# An antibody Fv against a Bdellovibrionota ferredoxin-type protein

Target, a 2Fe-2S ferredoxin-type domain-containing protein: MQIITIVGRASGREQKLEVPGEDYSQNLLFWLRDQGVTIASSCDGDGVCKRCYIQNGWLTCQMTVGEFLIQEPSGRIEVGYL

Starting Fv: VH: EVQLQQSGPELEKPGASVKISCKASGYIFTLPALNWVKQSNGKSLEWIGNIFPALDVASYNQKFKGRATLTVDKSSSTAYMQLKSLTSEDSAVYYCARALLGNSAMDYWGQGTTLTVSS VL: DIQMTQSPASLSASVGETVTITCRASKNVRYFLAWYQQKQGKSPQLLVYNAKNLAEGVPSRFSGSGSGTQFSLKINSLQPEDFGSYYCQHTSPPPFTFGGGTKLEIK

Predicted starting complex, target first:
Amino acid sequence: MQIITIVGRASGREQKLEVPGEDYSQNLLFWLRDQGVTIASSCDGDGVCKRCYIQNGWLTCQMTVGEFLIQEPSGRIEVGYL
Amino acid sequence: EVQLQQSGPELEKPGASVKISCKASGYIFTLPALNWVKQSNGKSLEWIGNIFPALDVASYNQKFKGRATLTVDKSSSTAYMQLKSLTSEDSAVYYCARALLGNSAMDYWGQGTTLTVSS
Amino acid sequence: DIQMTQSPASLSASVGETVTITCRASKNVRYFLAWYQQKQGKSPQLLVYNAKNLAEGVPSRFSGSGSGTQFSLKINSLQPEDFGSYYCQHTSPPPFTFGGGTKLEIK
């Protein structure tokens, strides 16, 4: 079971999210929203979201959860506010 | 160029098992998910499941769970689908297909493997 | 599971015509919709992903549109090589389901 850790930059708080295997193919931005994690974005799902990035330039609307975990093995996502 | 080369046609009896291979070349095998799709009667397409090779994690359409098993051999860039407890309804063409990076659409497909199950 | 309802089931058209194939999802799939072409005896080929993005090498006479639950594939100026079957598929969340297909025959 892989873990994604959400880290608030301002507070240093952490929230650990378990990732079941069936979720790996889901779009990362929308998976995060389904988990209650707010990523700053104006994207409403039309496929042109360029503002949904996080640390290291990852565009959450342009990757699956599984691809993120392969490329960011720490599983850490930094947000400005948690 | 990306290629997915599947093993040849299979003929089996009801109750048997089959294992179909899919050898990948021309891309980094471990990053994209690899899907398996069934096509019945030359028309109906059904997603069987997929596997993320780097994570060795498979997920399945509930319809095939318990009968289908997806595995990979990363050293040979080869994926396998095993289907057990065969019935005549399993007669179909089976494809492996690579997920497009950032998406689960399938941008490259194998040539297909025909399975015939008859008594 | 999300059901994909595709129409028409078959379609005949002449070279040079414009045709439209539609696909309806039973639940909101946002923009996560793909279109495939399958010629007789061949594997499916990706035409469109994310509802409107053309896959590499796909001619600009193909276009996809829609979001949410209603989607269309349009083929302008139909060419002889465009005949075959077309399938829609939602691409998130799994299980990824396909439409029943549209057989396009050239008159």
């Amino acid at each position: 079971m892989q873990i994604i850790t959400i880290v608030g930059r301002a507070s240093g708080r952490e929230q650990k999210l378990e990732v079941p295997g069936e979720d790996y193919s889901q779009n990362l931005l929308f998976w995060l929203r389904d988990q209650g994690v707010t990523i700053a974005s104006s994207c409403d799902g039309d496929g042109v979201c360029k503002r949904c990035y996080i640390q290291n330039g990852w565009l959450t609307c342009q990757m699956t959860v599984g691809e993120f975990l392969i490329q960011e093995p720490s599983g850490r996502i930094e947000v400005g506010y948690l | 160029e990306v290629q997915l080369q599947q093993s040849g046609p299979e003929l089996e009896k009801p109750g048997a098992s089959v294992k179909i291979s899919c050898k990948a070349s021309g891309y980094i095998f471990t990053l994209p998910a690899l899907n398996w799709v069934k096509q019945s009667n030359g028309k109906s397409l059904e997603w069987i499941g997929n596997i993320f090779p780097a994570l060795d994690v498979a997920s399945y359409n509930q319809k095939f769970k318990g009968r289908a098993t997806l595995t990979v051999d990363k050293s040979s860039s080869t994926a396998y689908m095993q289907l057990k407890s065969l019935t005549s309804e399993d007669s179909a063409v089976y494809y492996c297909a690579r997920a497009l990076l950032g998406n689960s659409a399938m941008d490259y497909w194998g040539q297909g493997t025909t399975l015939t199950v008859s008594s | 599971d999300i059901q994909m309802t595709q129409s028409p089931a078959s379609l005949s058209a002449s070279v040079g015509e414009t045709v439209t194939i539609t696909c309806r999802a039973s639940k909101n799939v946002r923009y996560f919709l793909a279109w495939y072409q399958q010629k007789q005896g061949k594997s499916p080929q990706l035409l469109v992903y994310n509802a409107k993005n053309l896959a590499e090498g796909v001619p600009s006479r193909f276009s996809g549109s829609g979001s949410g639950t209603q989607f269309s594939l349009k083929i302008n100026s139909l060419q002889p090589e465009d005949f075959g079957s077309y399938y829609c598929q939602h691409t998130s969340p799994p299980p990824f389901t396909f439409g029943g297909g549209t057989k396009l025959e050239i008159k």

Antibody residues are marked HC (heavy chain) or LC (light chain) and numbered sequentially along each chain; unmarked residues belong to the target. All structures and outcomes were computed rather than measured, and real binding may differ.

Initially, the first two HC loops covered a helical surface around Tyr24, Gly66 and Ile70. HC Asn50 and HC Ser104 hydrogen-bonded to Ser25, and the HC Gly102 backbone to Glu67. The LC lay against Ser25 to Asn27, Phe30, Gly45 and Asp46. Each mutant was made from, and compared with, the best design so far, called the template.

## CDR-H2 and the surrounding loops

HC Leu55Phe left predicted affinity about the same. The ring kept leucine's contacts with Tyr24 and Ile70 and reached Gln2 and Leu69 without evident benefit, so the template was retained.

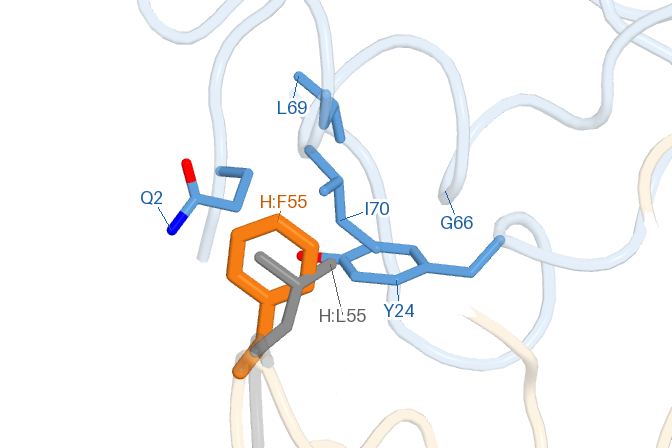
HC Leu55Phe near Tyr24 and Ile70, with the old side chain gray, the new one orange and target residues blue. Throughout, dashed lines are the polar contacts of just the one model drawn; some don't hold up in repeat predictions, and the text doesn't count them.

HC Phe52Trp was predicted to bind better and became the template. Tryptophan preserved packing against Tyr24, Ser25 and Gly66, extended to Glu67 and Ile70, and hydrogen-bonded to Ser25. Its larger ring and NH donor probably suited this partly polar surface.

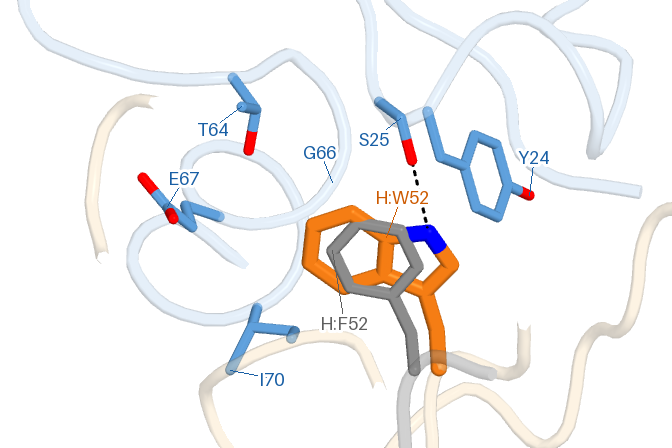
HC Phe52Trp among Tyr24, Ser25, Glu67 and Ile70.

Combining HC Thr30Asp, Trp52Phe and Asn103Gln with LC Ser92Leu lowered predicted affinity. The reversion surrendered tryptophan's extra packing and hydrogen bond, the likeliest cause. HC residues 30 and 103 stayed marginal, while LC Leu92 took over from LC Pro93 against Gln26.

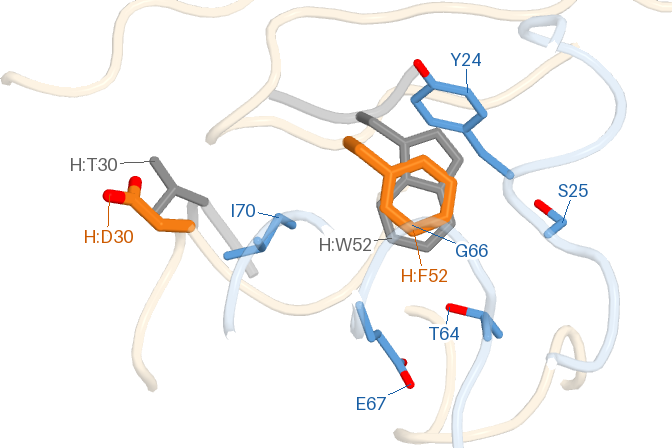
HC Trp52Phe and Thr30Asp beside Ser25, Glu67 and Ile70.

With HC Gly102Ala and Asn103Leu plus LC Tyr31Arg and Pro94Asp, the modelled interface deteriorated sharply. LC Arg31 formed salt bridges with Asp44 and Asp46 but lost tyrosine's packing and its hydrogen bond to the Gly45 backbone. HC Ala102 kept the bond to Glu67 and met Gln62. LC Asp94 lay against Glu22, where like charges may have repelled, although no single cause was isolated.

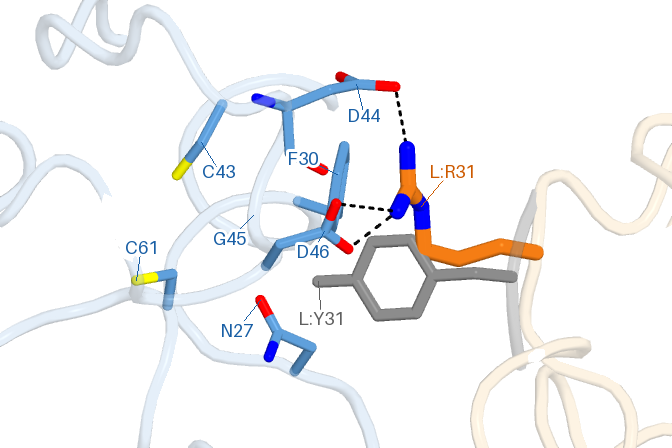
LC Tyr31Arg near Phe30, Asp44, Gly45 and Asp46.

HC Asn50Tyr with HC Leu55Tyr was predicted to destabilize the complex. Both tyrosines found backbone hydrogen bonds, the former to Gly21 and Glu22, the latter to Gly66 and Ile70. However, Ser25 lost its bond to HC residue 50 and its packing with LC Phe96, suggesting that added bulk disturbed a favorable arrangement.

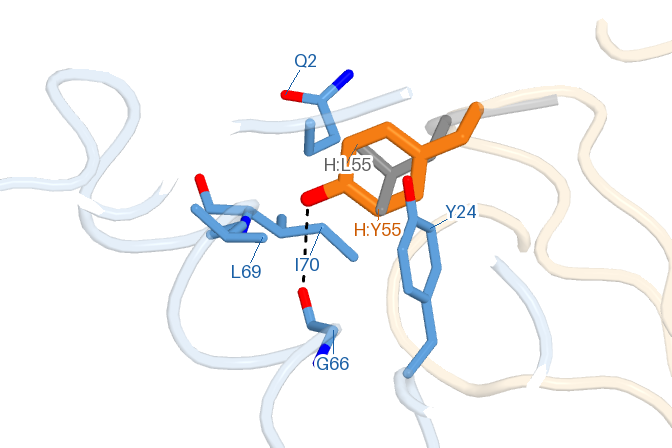
HC Leu55Tyr beside Tyr24, Gly66 and Ile70.

Pairing HC Leu55Phe with HC Leu101Pro increased predicted affinity, and both were carried forward. Phenylalanine again reached Gln2 and Leu69, while proline, like leucine, only grazed Glu67. Since HC Leu55Phe alone had been neutral, proline may have stiffened CDR-H3, or the ring may have fitted better alongside HC Trp52.

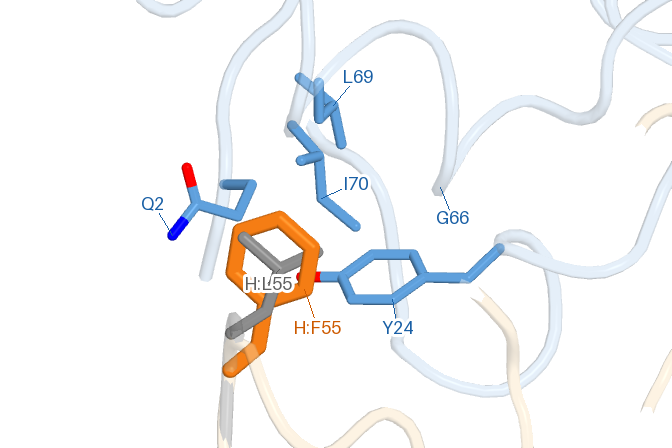
HC Leu55Phe with Gln2, Tyr24, Leu69 and Ile70.

## CDR-H3 and the edges of the site

The mutant carrying HC Pro101Tyr and LC Phe32Gly, Ser92His and Pro93Gly was predicted to bind about as well as the template and was not kept. The glycines gave up packing against Gln26, Asn27 and Phe30. In possible compensation, HC Tyr101 rested on Glu67 and LC Asn50 hydrogen-bonded to the Asp46 backbone.

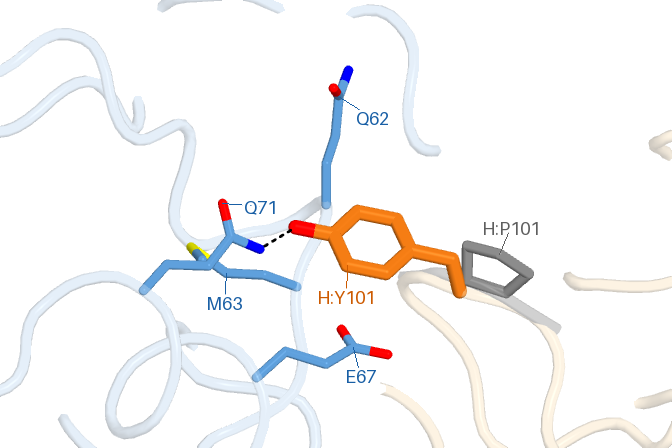
HC Pro101Tyr near Gln62, Met63 and Glu67.

HC Leu31Asn made no clear difference to predicted affinity and was set aside. In this template leucine merely brushed Glu67 and Ile70, so there was apparently little hydrophobic contact to lose.

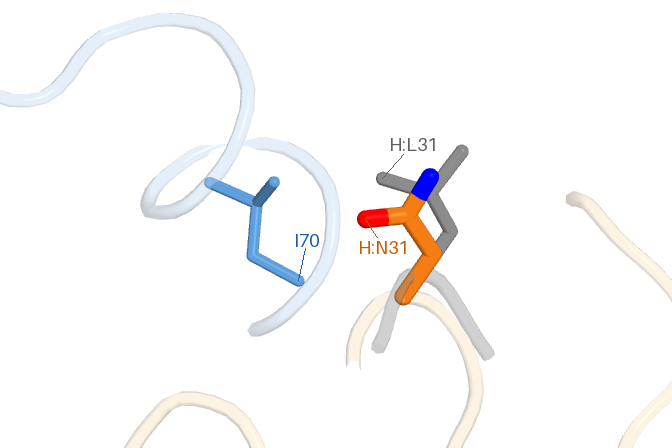
HC Leu31Asn beside Ile70.

HC Ser59Arg together with HC Asn103Phe greatly decreased predicted affinity. Arginine added a salt bridge to serine's partner Glu22, and phenylalanine exchanged faint contacts with Thr64 and Glu67 for packing against Gln62. Although LC Pro93 left Gln26, the contacts did not explain so large a decline.

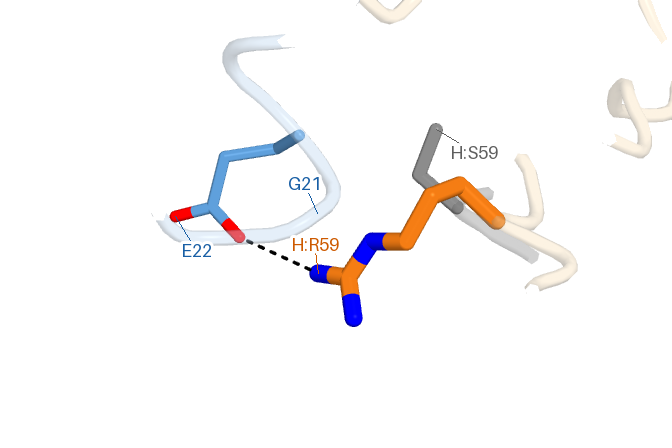
HC Ser59Arg facing Gly21 and Glu22.

## The light-chain loops and their heavy-chain neighbors

After LC Lys52Arg and Phe96Tyr, predicted affinity was similar and the template stood. Neither basic side chain engaged the target steadily, and tyrosine sat more loosely against Ser25 than phenylalanine had.

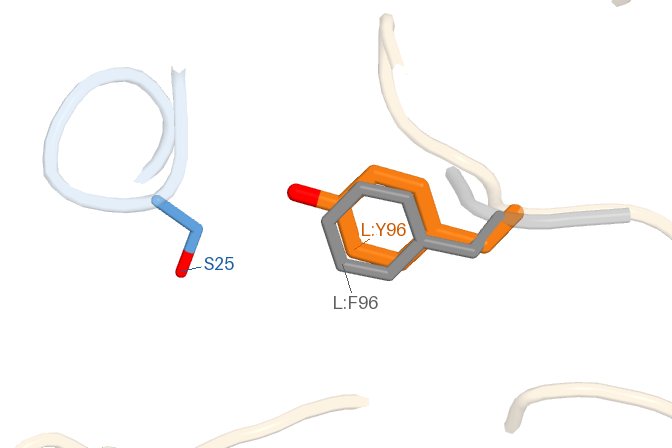
LC Phe96Tyr next to Ser25.

LC Arg30Lys and Phe32Leu were also neutral for predicted binding and were not adopted. Both still contacted Phe30, and leucine retained Asn27, suggesting that an aliphatic side chain could stand in for the ring.

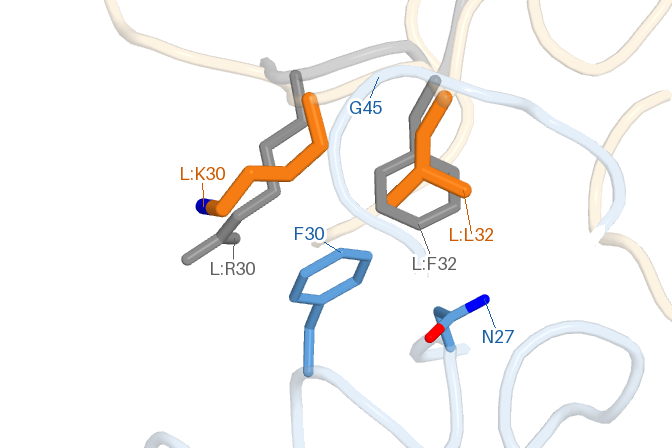
LC Phe32Leu and Arg30Lys near Asn27 and Phe30.

The mutant with HC Trp52Asn and Gly102Thr plus LC Ser92Asn and Pro93Thr was predicted to bind far worse. Of tryptophan's partners, HC Asn52 kept only Tyr24, and HC Thr102 lost the backbone hydrogen bond to Glu67. Alanine had preserved that bond, so threonine's branching may have shifted the loop. The LC contacts changed little, pointing to the HC losses.

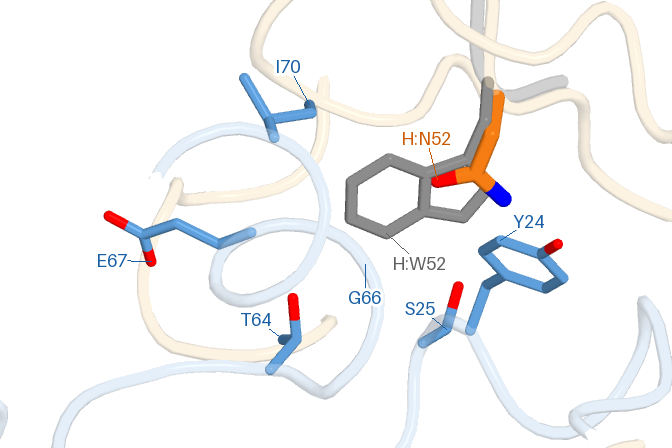
HC Trp52Asn among Tyr24, Ser25, Glu67 and Ile70.

With HC Leu31Asn and Pro32Leu plus LC Ser92Asn and Pro93Arg, the modelled interface improved, and all four entered the template. HC Leu32 packed against Glu67, where proline had made no steady contact. LC Arg93 maintained packing with Gln26, and both asparagines stayed peripheral. The new leucine contact was a plausible contributor but was not tested alone.

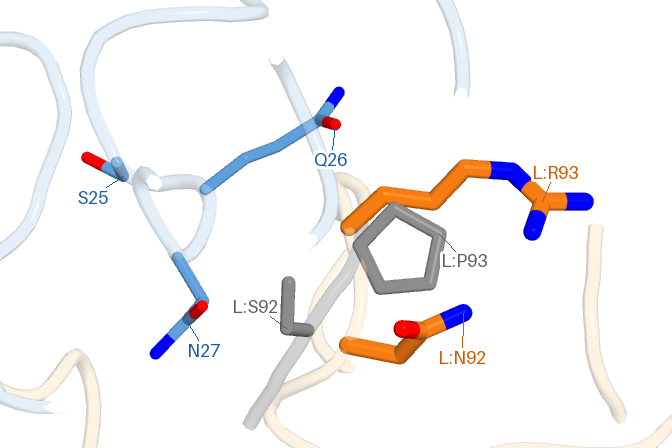
LC Pro93Arg and Ser92Asn beside Ser25, Gln26 and Asn27.

HC Asn103Thr with LC Val29Ile, Phe32Leu and Pro94Val gave comparable predicted affinity, leaving the template in place. The contacts were conserved: LC Leu32 met Asn27 and Phe30, LC Val94 met Glu22, HC Thr103 remained at the margin and LC Ile29 stayed off the target.

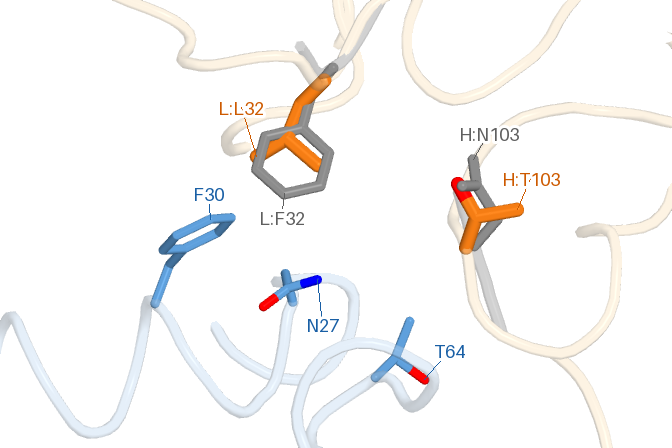
LC Phe32Leu and HC Asn103Thr with Asn27, Phe30 and Thr64.

HC Pro101Gly with LC Pro94Val scarcely altered predicted binding and was not retained. Glycine skimmed Glu67 and valine lay against Glu22, as the prolines had. Tolerance of flexible glycine argued against a need for rigidity at HC position 101.

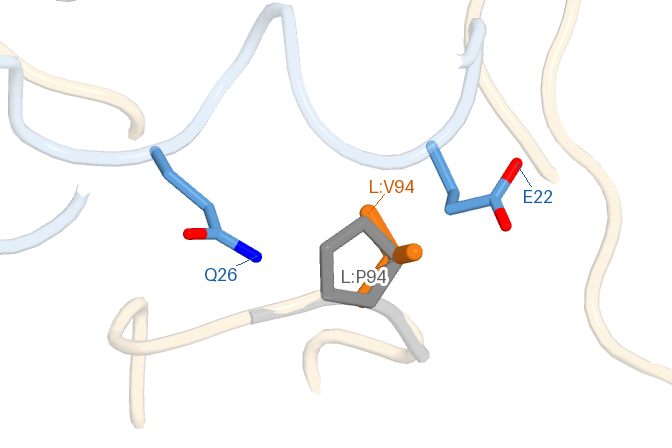
LC Pro94Val near Glu22 and Gln26.

Following HC Asn31Leu and LC Tyr31Gly, predicted affinity held steady and the template was kept. HC residue 31 remained peripheral, while glycine removed packing against Phe30 and Gly45 and the hydrogen bond to Gly45. The tyrosine thus seemed dispensable here, making its loss alone an unlikely explanation for the earlier decline involving LC Tyr31Arg.

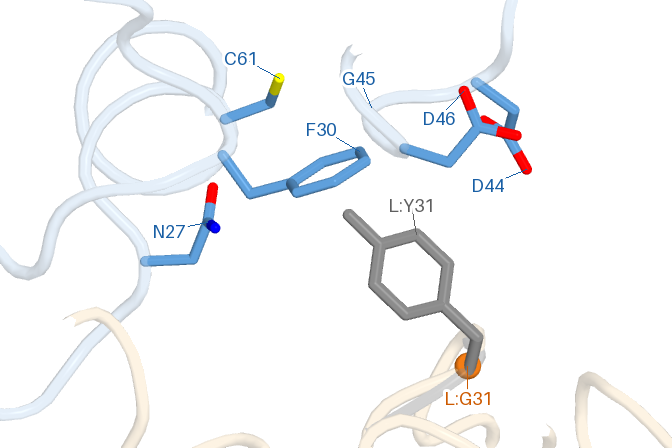
LC Tyr31Gly beside Phe30, Gly45 and Asp46.

HC Ser59Gly combined with LC Arg30Gly, Phe32Ser and Lys52Met was predicted to destabilize the complex. LC residue 30 lost a salt bridge to Asp34, and LC residues 30 to 32 all ceased to pack against Phe30. HC Gly59 also loosened contact with Glu22. Individual CDR-L1 rings had been expendable, so uncovering Phe30 more completely may have mattered.

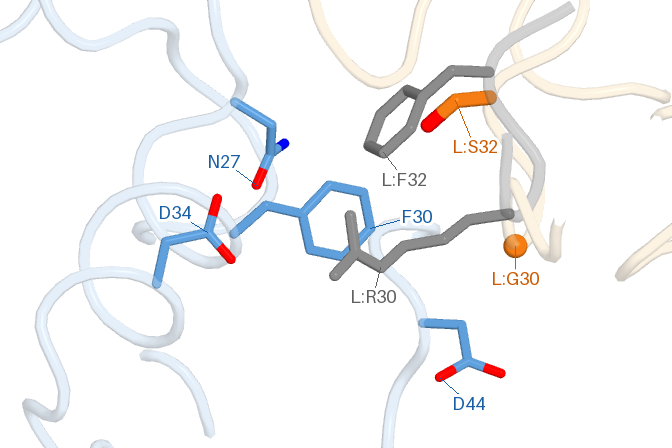
LC Phe32Ser and Arg30Gly near Asn27, Phe30 and Asp34.

## The interface as a whole

The best design carried HC Leu31Asn, Pro32Leu, Phe52Trp, Leu55Phe and Leu101Pro with LC Ser92Asn and Pro93Arg. Its interface was modelled with confidence, and its predicted affinity was far higher than that of the starting Fv.

Final Fv: VH: EVQLQQSGPELEKPGASVKISCKASGYIFTNLALNWVKQSNGKSLEWIGNIWPAFDVASYNQKFKGRATLTVDKSSSTAYMQLKSLTSEDSAVYYCARALPGNSAMDYWGQGTTLTVSS VL: DIQMTQSPASLSASVGETVTITCRASKNVRYFLAWYQQKQGKSPQLLVYNAKNLAEGVPSRFSGSGSGTQFSLKINSLQPEDFGSYYCQHTNRPPFTFGGGTKLEIK

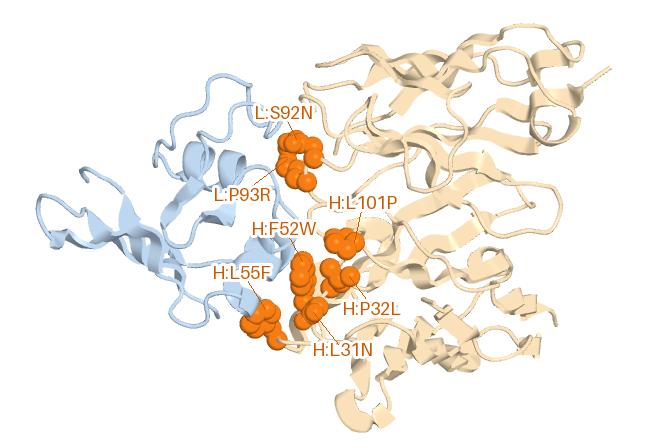
The final complex, with the target pale blue, the antibody pale orange and mutated side chains as orange spheres.

The predictions most clearly favored tryptophan at HC position 52, spanning Tyr24, Gly66, Glu67 and Ile70 while hydrogen-bonding to Ser25. Around it they favored small hydrogen-bonding residues: HC Asn50 and Ser104 (never varied) at Ser25, and HC Gly102 at Glu67. Hydrophobic HC Phe55 and Leu32 extended the packing, although each helped only as part of a combination. CDR-L1 appeared to need some bulk over Phe30 rather than any particular ring.

The changes to avoid, all inferred from combined mutations except for the comparison of phenylalanine with tryptophan, were shrinking HC residue 52, enlarging HC residues 50 or 102, placing large hydrophobic groups at HC position 103, setting an acid against Glu22 and stripping several CDR-L1 side chains together. New salt bridges and hydrogen bonds did not by themselves ensure higher predicted affinity.